# Changing a minibinder against a Streptomyces MerR protein

The target is a MerR HTH family regulatory protein from Streptomyces sp. WMMB 322, possibly just one domain of it.

Target sequence: MTPMELVEIGEAARRVGVATSALRSYQERSIVTPAARHGGRRIYGPRELQMPAFVQFMRHLGLSPEDTRAVLQDSGDRWRQTVNENRHRAE

Starting binder: SEEEKKMKKEIEAAIKKVKKLAKKKDKLSDEEYDELIDLAIKLFKLAWIYNQSFPDDYSEEVEELDEEVLELLVEVMKIIDKRKKQ

The predicted pose of the binder on its target:
Amino acid sequence: MTPMELVEIGEAARRVGVATSALRSYQERSIVTPAARHGGRRIYGPRELQMPAFVQFMRHLGLSPEDTRAVLQDSGDRWRQTVNENRHRAE
Amino acid sequence: SEEEKKMKKEIEAAIKKVKKLAKKKDKLSDEEYDELIDLAIKLFKLAWIYNQSFPDDYSEEVEELDEEVLELLVEVMKIIDKRKKQ
């Protein structure tokens, strides 16, 4: 039994909260990679959608893609300062 | 596989913490809201590291964790949007 079905790009975009064109752009930039293709259509699962969702989450906080990359690459606690400084500027 | 089990437990614990705060929604204090954001980012970072460390683990348990992480990120996004409009 699968808790979440593999879905096509339209449903995937809806789950992430973005336009289909935005998710397609993410794929072109390698922010998301489909789990498979079926009949020429891209299919996505929850693992594949985590990164696009996180990118959107960070944009809602006012953080750029560069800031988001820095947060992911930080193995310590400095990412908290990055997030707080950028959140307060945008708010 | 001891590292794998430890990381799964950390992700599970983080999911519980995020869920507890997210359920409060518009009742979150300013401190709880900041903590929710902090915990949501920590949750994603843990899940991301796990998926890169064990890319072949597609067990039902891991699929369920992946789904919960995705759903929580989306849920917290909605909380952020609502709070910005107040």
């Amino acid at each position: 039994m699968t808790p979440m079905e593999l879905v096509e790009i339209g449903e995937a975009a809806r789950r992430v909260g973005v336009a289909t064109s935005a998710l397609r752009s993410y794929q072109e930039r390698s922010i998301v990679t489909p789990a498979a293709r079926h009949g020429g259509r891209r299919i996505y699962g929850p693992r594949e959608l985590q990164m696009p969702a996180f990118v959107q989450f960070m944009r809602h906080l006012g953080l750029s893609p560069e800031d988001t990359r820095a947060v992911l690459q930080d193995s310590g606690d400095r990412w908290r300062q990055t997030v707080n400084e950028n959140r307060h500027r945008a708010e | 596989s001891e590292e794998e089990k430890k990381m799964k437990k950390e992700i599970e614990a983080a999911i519980k913490k995020v869920k507890k705060l997210a359920k409060k929604k518009d009742k979150l204090s300013d401190e709880e809201y900041d903590e929710l954001i902090d915990l949501a980012i920590k949750l994603f970072k843990l899940a991301w590291i796990y998926n890169q460390s064990f890319p072949d683990d597609y067990s039902e348990e891991v699929e369920e964790l992946d789904e919960e992480v995705l759903e929580l990120l989306v849920e917290v996004m909605k909380i952020i949007d609502k709070r910005k409009k107040q």

All structures and binding outcomes here are computed predictions, with no affinity measurements behind them.

## Variant 1: Y33R/E64D

Binder Y33, in helix 2, grazes target R87, while E64 in helix 3 has no lasting contact. With Y33R/E64D, the binder is predicted to be about as tight as the starting design, which remains the reference. R33 puts a positive charge near target R87, apparently at little cost, and D64 stays unengaged.

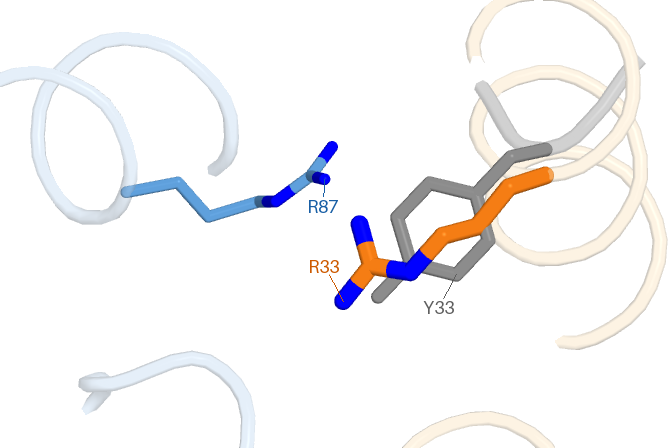
Y33R beside target R87, with the old side chain gray, the new one orange and the target's residues blue. Throughout, dashed lines are the polar contacts of just the one model drawn; the text counts only contacts that most of the models share.

## Variant 2: N51H/M77T/I80V

Binder N51 hydrogen-bonds to target R47 and Q50. On helix 3, M77 lies against target Q56, F57 and H60, and I80 against F57, H60 and L61. The triple change boosts predicted affinity and becomes the reference.

H51 bonds only to R47, T77 gives up Q56, and V80 keeps the same partners. Binder E63 also meets target M4. Shorter side chains may seat helix 3 more comfortably, but no single change can take the credit.

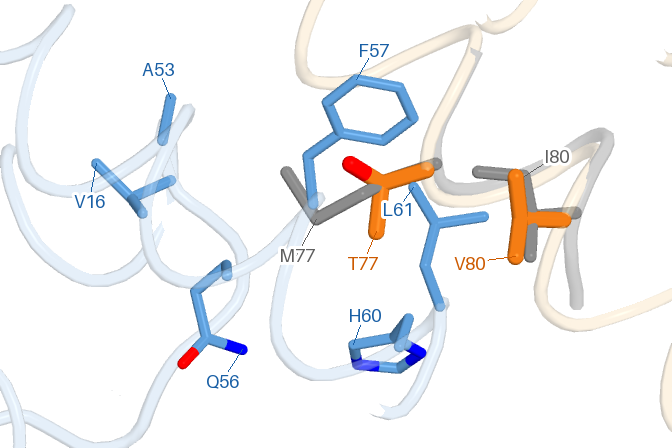
M77T and I80V with target Q56, F57, H60 and L61.

## Variant 3: F44I/L70I

Binder F44 nestles among target Q50, M51, F54 and L72, while L70 covers P46, L49 and Q50. Predicted binding after F44I/L70I is about the same, so the reference stands. I44 touches target F54 and F57 instead, and I70 trades Q50 for A53. Both remain hydrophobic, which may let the interface repack without a net loss.

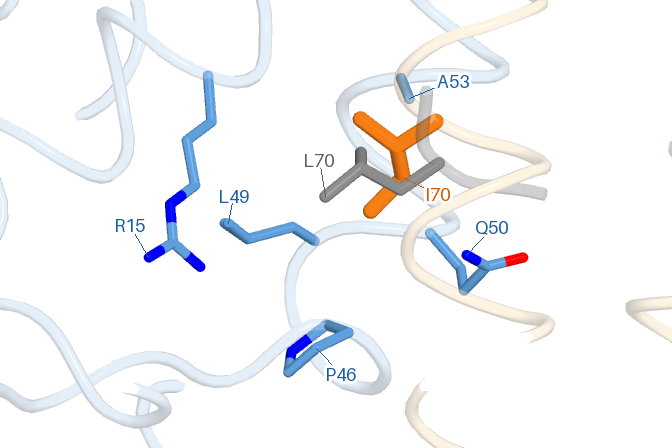
L70I with target P46, L49, Q50 and A53.

## Variant 4: D57S/V69T

Binder loop residue D57 brushes target R47, and V69 rests on target Q50. The resulting binder is modelled as roughly equal to the reference and is not kept. S57 bonds to R47 through its backbone, which needs no particular side chain. T69 still rests on Q50, probably because threonine closely matches valine in shape.

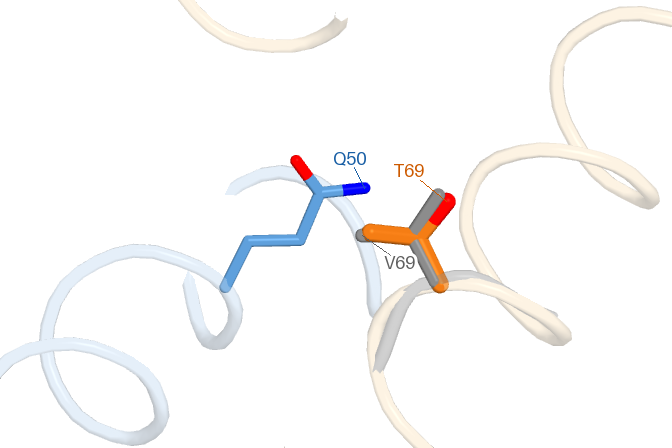
V69T next to target Q50.

## Variant 5: H51N/Y58L/E67R

Binder H51 and Y58 both lie against target R47 and hydrogen-bond to it. E67 pairs with target R15 and touches P46. These changes spare predicted affinity, and the reference stays.

N51 regains its bond to target Q50, L58 only skims M1 and R47, and R67 finds a new salt bridge with E5. With both charges available nearby on the target, position 67 seems able to take either sign.

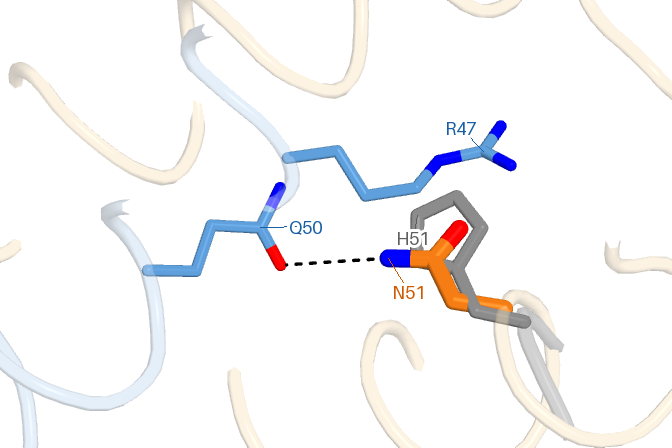
H51N with target R47 and Q50.

## Variant 6: Y58N/E63D

Binder Y58 packs and hydrogen-bonds against target R47, and E63 touches target M4. Computed binding is essentially unchanged, and neither change is kept. N58 retains the hydrogen bond without the packing, D63 still reaches M4, and binder P55 loses its backbone bond to R47. The ring at 58 looks dispensable.

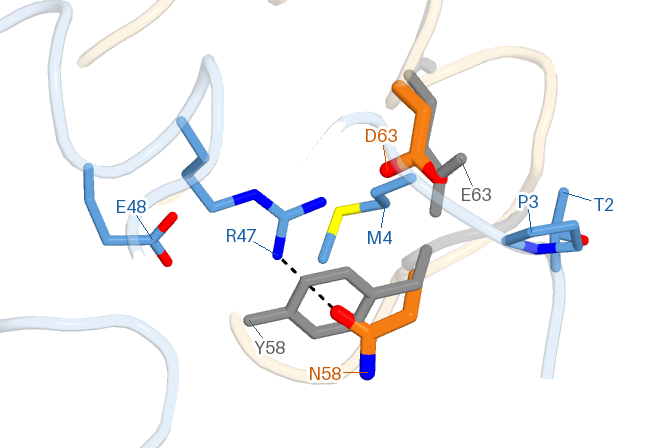
E63D and Y58N with target M4, R47 and E48.

## Variant 7: D38I/Y58R

Binder D38 forms a salt bridge with target R80, and Y58 leans on target R47. The resulting binder is expected to hold about as tightly as the reference, which stays. I38 packs against target W79 and R80, perhaps making up for the lost charge pair. R58 bridges to target E48 but also sits near the positive R47, so those effects may cancel.

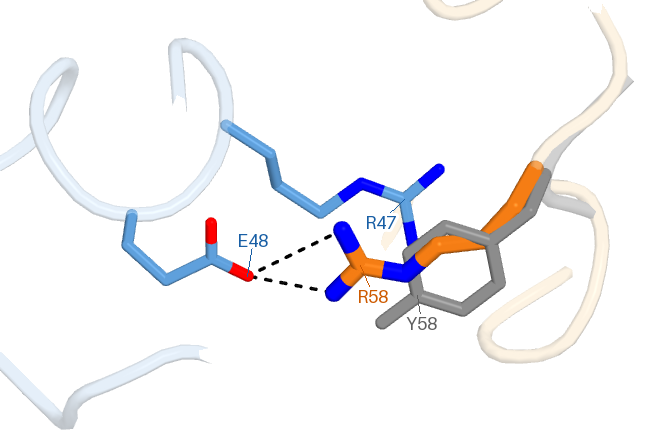
Y58R with target R47 and E48.

## Variant 8: Y33L/H51N/E71S

Binder Y33 grazes target L61 and R87, H51 bonds to target R47, and E71 has no regular partner. The changes leave predicted affinity intact and are not adopted. L33 and S71 hardly engage the target, while N51 again bonds to both R47 and Q50. Two neutral reversions suggest that histidine is not what drives the gain in variant 2.

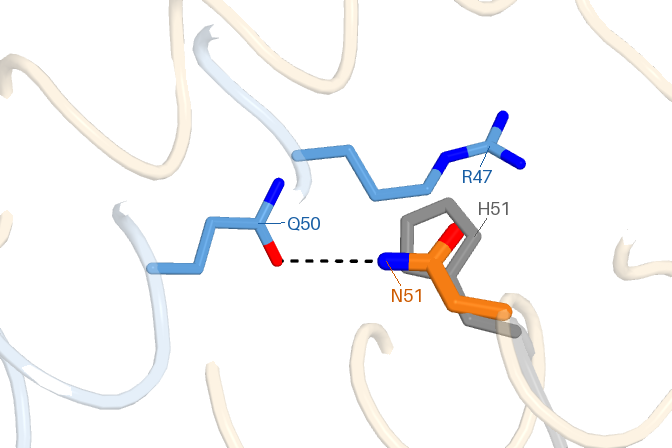
H51N beside target R47 and Q50.

## Variant 9: F44L/D66N/L70W

Binder F44 sits among target Q50, M51, F54 and L72. D66 touches target P46 and R47 and hydrogen-bonds to Q50, while L70 covers P46, L49 and Q50. Predicted binding is far weaker, so the reference holds.

L44 touches only target F54 and F57, N66 keeps just a bond to Q50, and W70 abandons its old partners for R15. Binder I41 also loses target F54 and F57. Variant 3 tolerates a similar shift around 44, so the likelier problems are an oversized tryptophan, the lost charge at 66, or both.

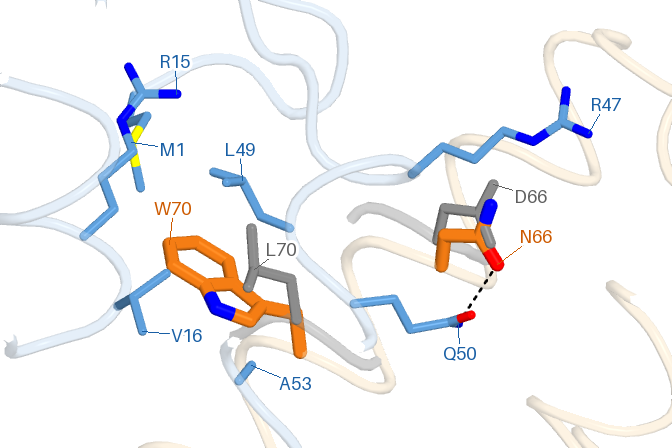
L70W and D66N with target R15, R47, L49 and Q50.

## Variant 10: L73I/K84I

Binder L73 contacts target Q50, A53 and F54, and K84 bonds to the backbone of target H60. The modelled binder is as tight as the reference, near enough, and does not replace it. I73 keeps only A53, and I84 just skims H60. The contacts do not explain why these losses cost so little.

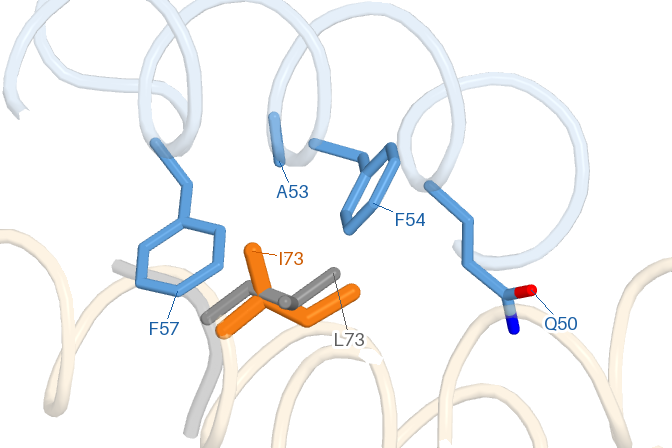
L73I with target Q50, A53 and F54.

## Variant 11: A40T/E60D/E63M

Binder A40 touches target F57, E60 grazes target M1 and T2, and E63 rests on M4. The combination has no clear effect on predicted affinity and is set aside. T40 and M63 keep their partners, while D60 loses touch. There seems to be room for a slightly larger residue at 40, and little need for charge at 63.

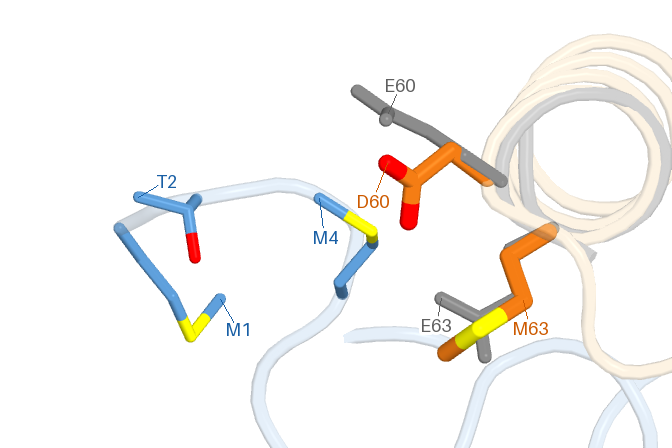
E63M and E60D with target M1, T2 and M4.

## Variant 12: Y33W/I41E/D66T

Binder Y33 is peripheral, whereas I41 is surrounded by target F54, F57, M58, W79 and V83. D66 sits against target P46, R47 and Q50. Computed binding is weaker, and the reference stays.

W33 remains peripheral. E41 loses F57 and V83, while T66 keeps its backbone bond to Q50 but loses the side-chain one. A carboxylate is costly to bury among hydrophobic residues, making I41E a natural suspect, though D66T may contribute.

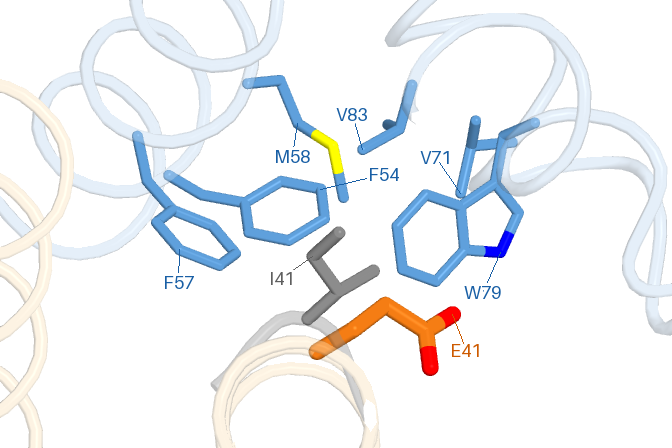
I41E among target F54, F57, M58, W79 and V83.

## Variant 13: F44L/K45M/V74I

Binder F44 contacts target Q50, M51, F54 and L72. K45 lies along target W79 and bonds to the backbone of V71 and D74, while binder V74 grazes target R15, V16 and A53. The result is a looser predicted binder than the reference and is dropped.

L44 keeps Q50 and F54, and I74 only brushes R15. M45 still lies along W79 but has no amine to donate hydrogen bonds. That loss plausibly matters, perhaps compounded by thinner packing at 44.

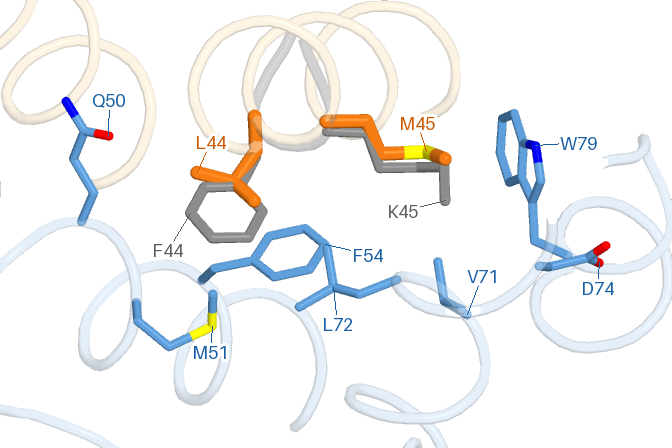
F44L and K45M with target M51, F54, V71, L72, D74 and W79.

## Variant 14: D38Y/H51Q

Binder D38 pairs with target R80, and H51 bonds to target R47. The two changes preserve predicted affinity, leaving the reference in place. Y38 lies against target W79 and R80, and Q51 bonds to Q50 while still touching R47. As in variant 7, packing seems an adequate substitute for the salt bridge at 38.

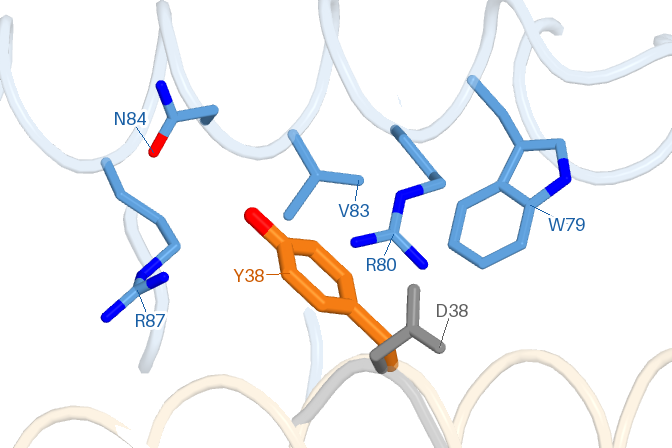
D38Y with target W79 and R80.

## Variant 15: I41W/F44W/E63V

Binder I41 and F44 occupy neighboring hydrophobic sites that share target F54, and E63 touches target M4. Binding is predicted to be weaker, so nothing carries forward.

W44 keeps the phenylalanine's partners, but W41 retains only target F54 and W79, and V63 merely grazes P46. Binder K45 also loses its bond to target V71. The extra bulk probably keeps helix 2 from settling fully.

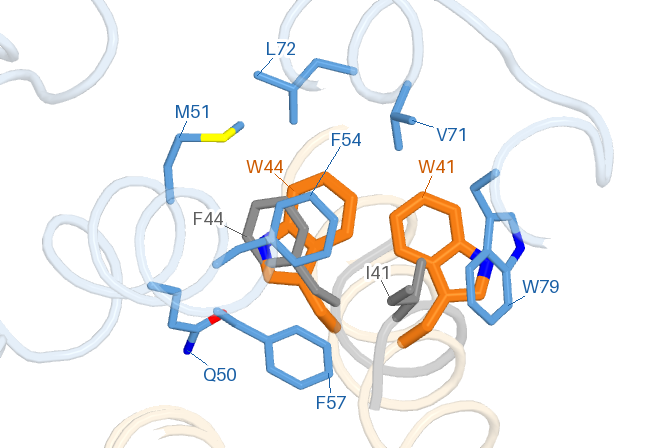
I41W and F44W with target M51, F54, F57, L72 and W79.

## Variant 16: K45N/E60D/L73F

Binder K45 bonds to the backbone of target V71 and D74, E60 skims the target's N-terminus, and L73 contacts target Q50, A53 and F54. This binder is modelled as looser than the reference and is discarded.

N45 only brushes target L72, apparently too short to replace lysine. F73 meets target F54 and F57, and binder I41 loses target V83. Since E60D is tolerated in variant 11, suspicion falls on 45 and 73.

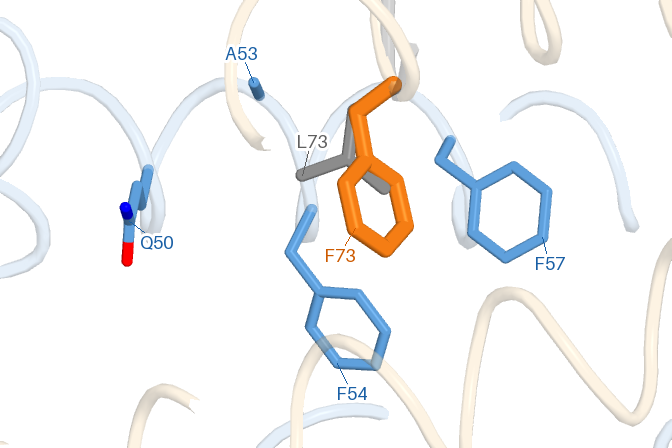
L73F with target Q50, A53, F54 and F57.

## Variant 17: F44Y/L70F

Binder F44 contacts target Q50, M51, F54 and L72, and L70 covers P46, L49 and Q50. F44Y/L70F raises predicted affinity and becomes the reference.

Y44 keeps the same partners, while F70 keeps leucine's and adds target R15, V16 and A53. A few contacts elsewhere lapse, including the hydrogen bond from binder H51 to target R47. Phenylalanine may fill a site that leucine and isoleucine underfill and tryptophan overfills, although Y44's share of the gain cannot be separated out.

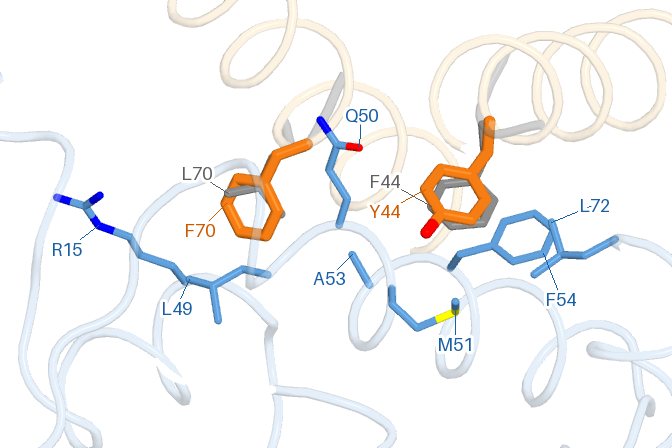
L70F and F44Y with target R15, L49, Q50, M51, A53, F54 and L72.

## Variant 18: Y58A/D66M/V74I

Binder Y58 rests on target R47, and V74 grazes target R15, V16 and A53. In the new reference, D66 forms a salt bridge with target R47 as well as bonding to Q50. Predicted binding is weaker, so the reference stays.

A58 nearly loses R47, and I74 gains packing with V16. M66 keeps the backbone bond to Q50 but loses the salt bridge and side-chain bond. Other replacements at 58 are tolerated, so losing the aspartate is the likelier cause, though V74I also appears in variant 13.

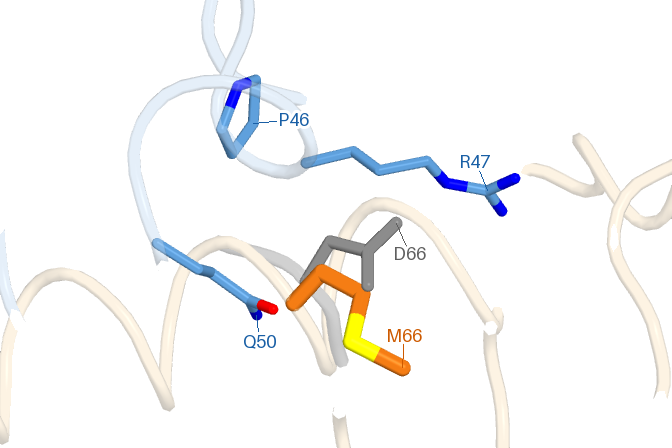
D66M with target P46, R47 and Q50.

## Variant 19: D34W/E63N/L73F

Binder D34 pairs with target R87, E63 sits near the like-charged target E5, and L73 contacts target A53 and F54. The changes compromise predicted affinity and are not kept.

W34 trades the salt bridge for packing on target V83 and R87, N63 skims R47, and F73 adds F57. Binder I41 again loses target V83, and K45 slips off W79. Both L73F variants disturb helix 2, hinting at crowding, though the lost salt bridge could also matter.

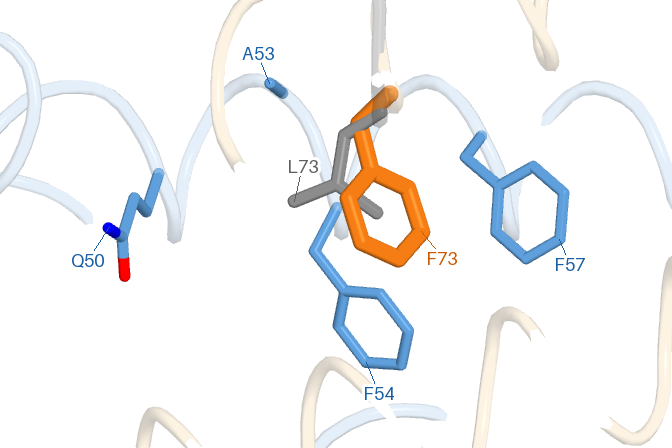
L73F beside target A53, F54 and F57.

## The final design

The best design is variant 17, which carries F44Y/N51H/L70F/M77T/I80V. It is predicted to bind more tightly than the start, with a confidently modelled interface.

Final binder: SEEEKKMKKEIEAAIKKVKKLAKKKDKLSDEEYDELIDLAIKLYKLAWIYHQSFPDDYSEEVEELDEEVFELLVEVTKIVDKRKKQ

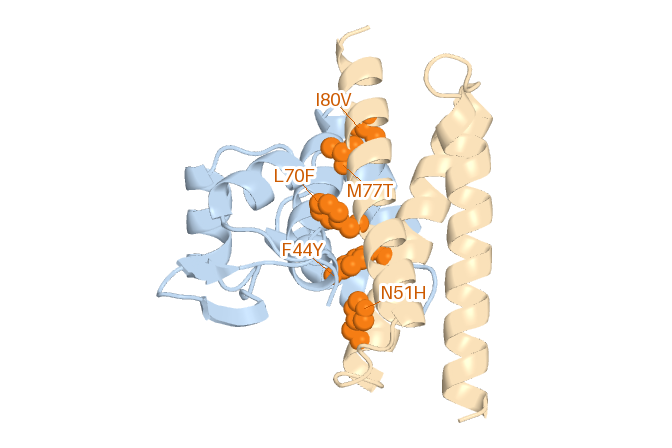
The whole final complex, with the target pale blue, the binder pale orange and side chains that differ from the start as orange spheres.

## What this target wants

The predictions favor well-fitted hydrophobic side chains on binder helices 2 and 3. That means isoleucine at 41 against target F54, F57, M58, W79 and V83, tyrosine or phenylalanine at 44 beside M51 and L72, and phenylalanine at 70 spanning V16, P46, L49 and A53. Leucine or isoleucine suits 73, and compact threonine and valine suit 77 and 80, facing target F57 and H60.

They also favor keeping two polar anchors: binder K45, reaching the backbone of target V71 and D74, and binder D66, engaging target R47 and Q50. Every variant replacing either is predicted to bind more weakly. Binder positions 33, 38, 51, 57, 58, 63 and 67 accept alternatives with little sign of gain.

Besides losing those anchors, the changes to avoid are a charge or tryptophan at 41, leucine at 44, tryptophan at 70 and phenylalanine at 73. Each appears only alongside other changes, so these warnings are inferences from the predicted patterns.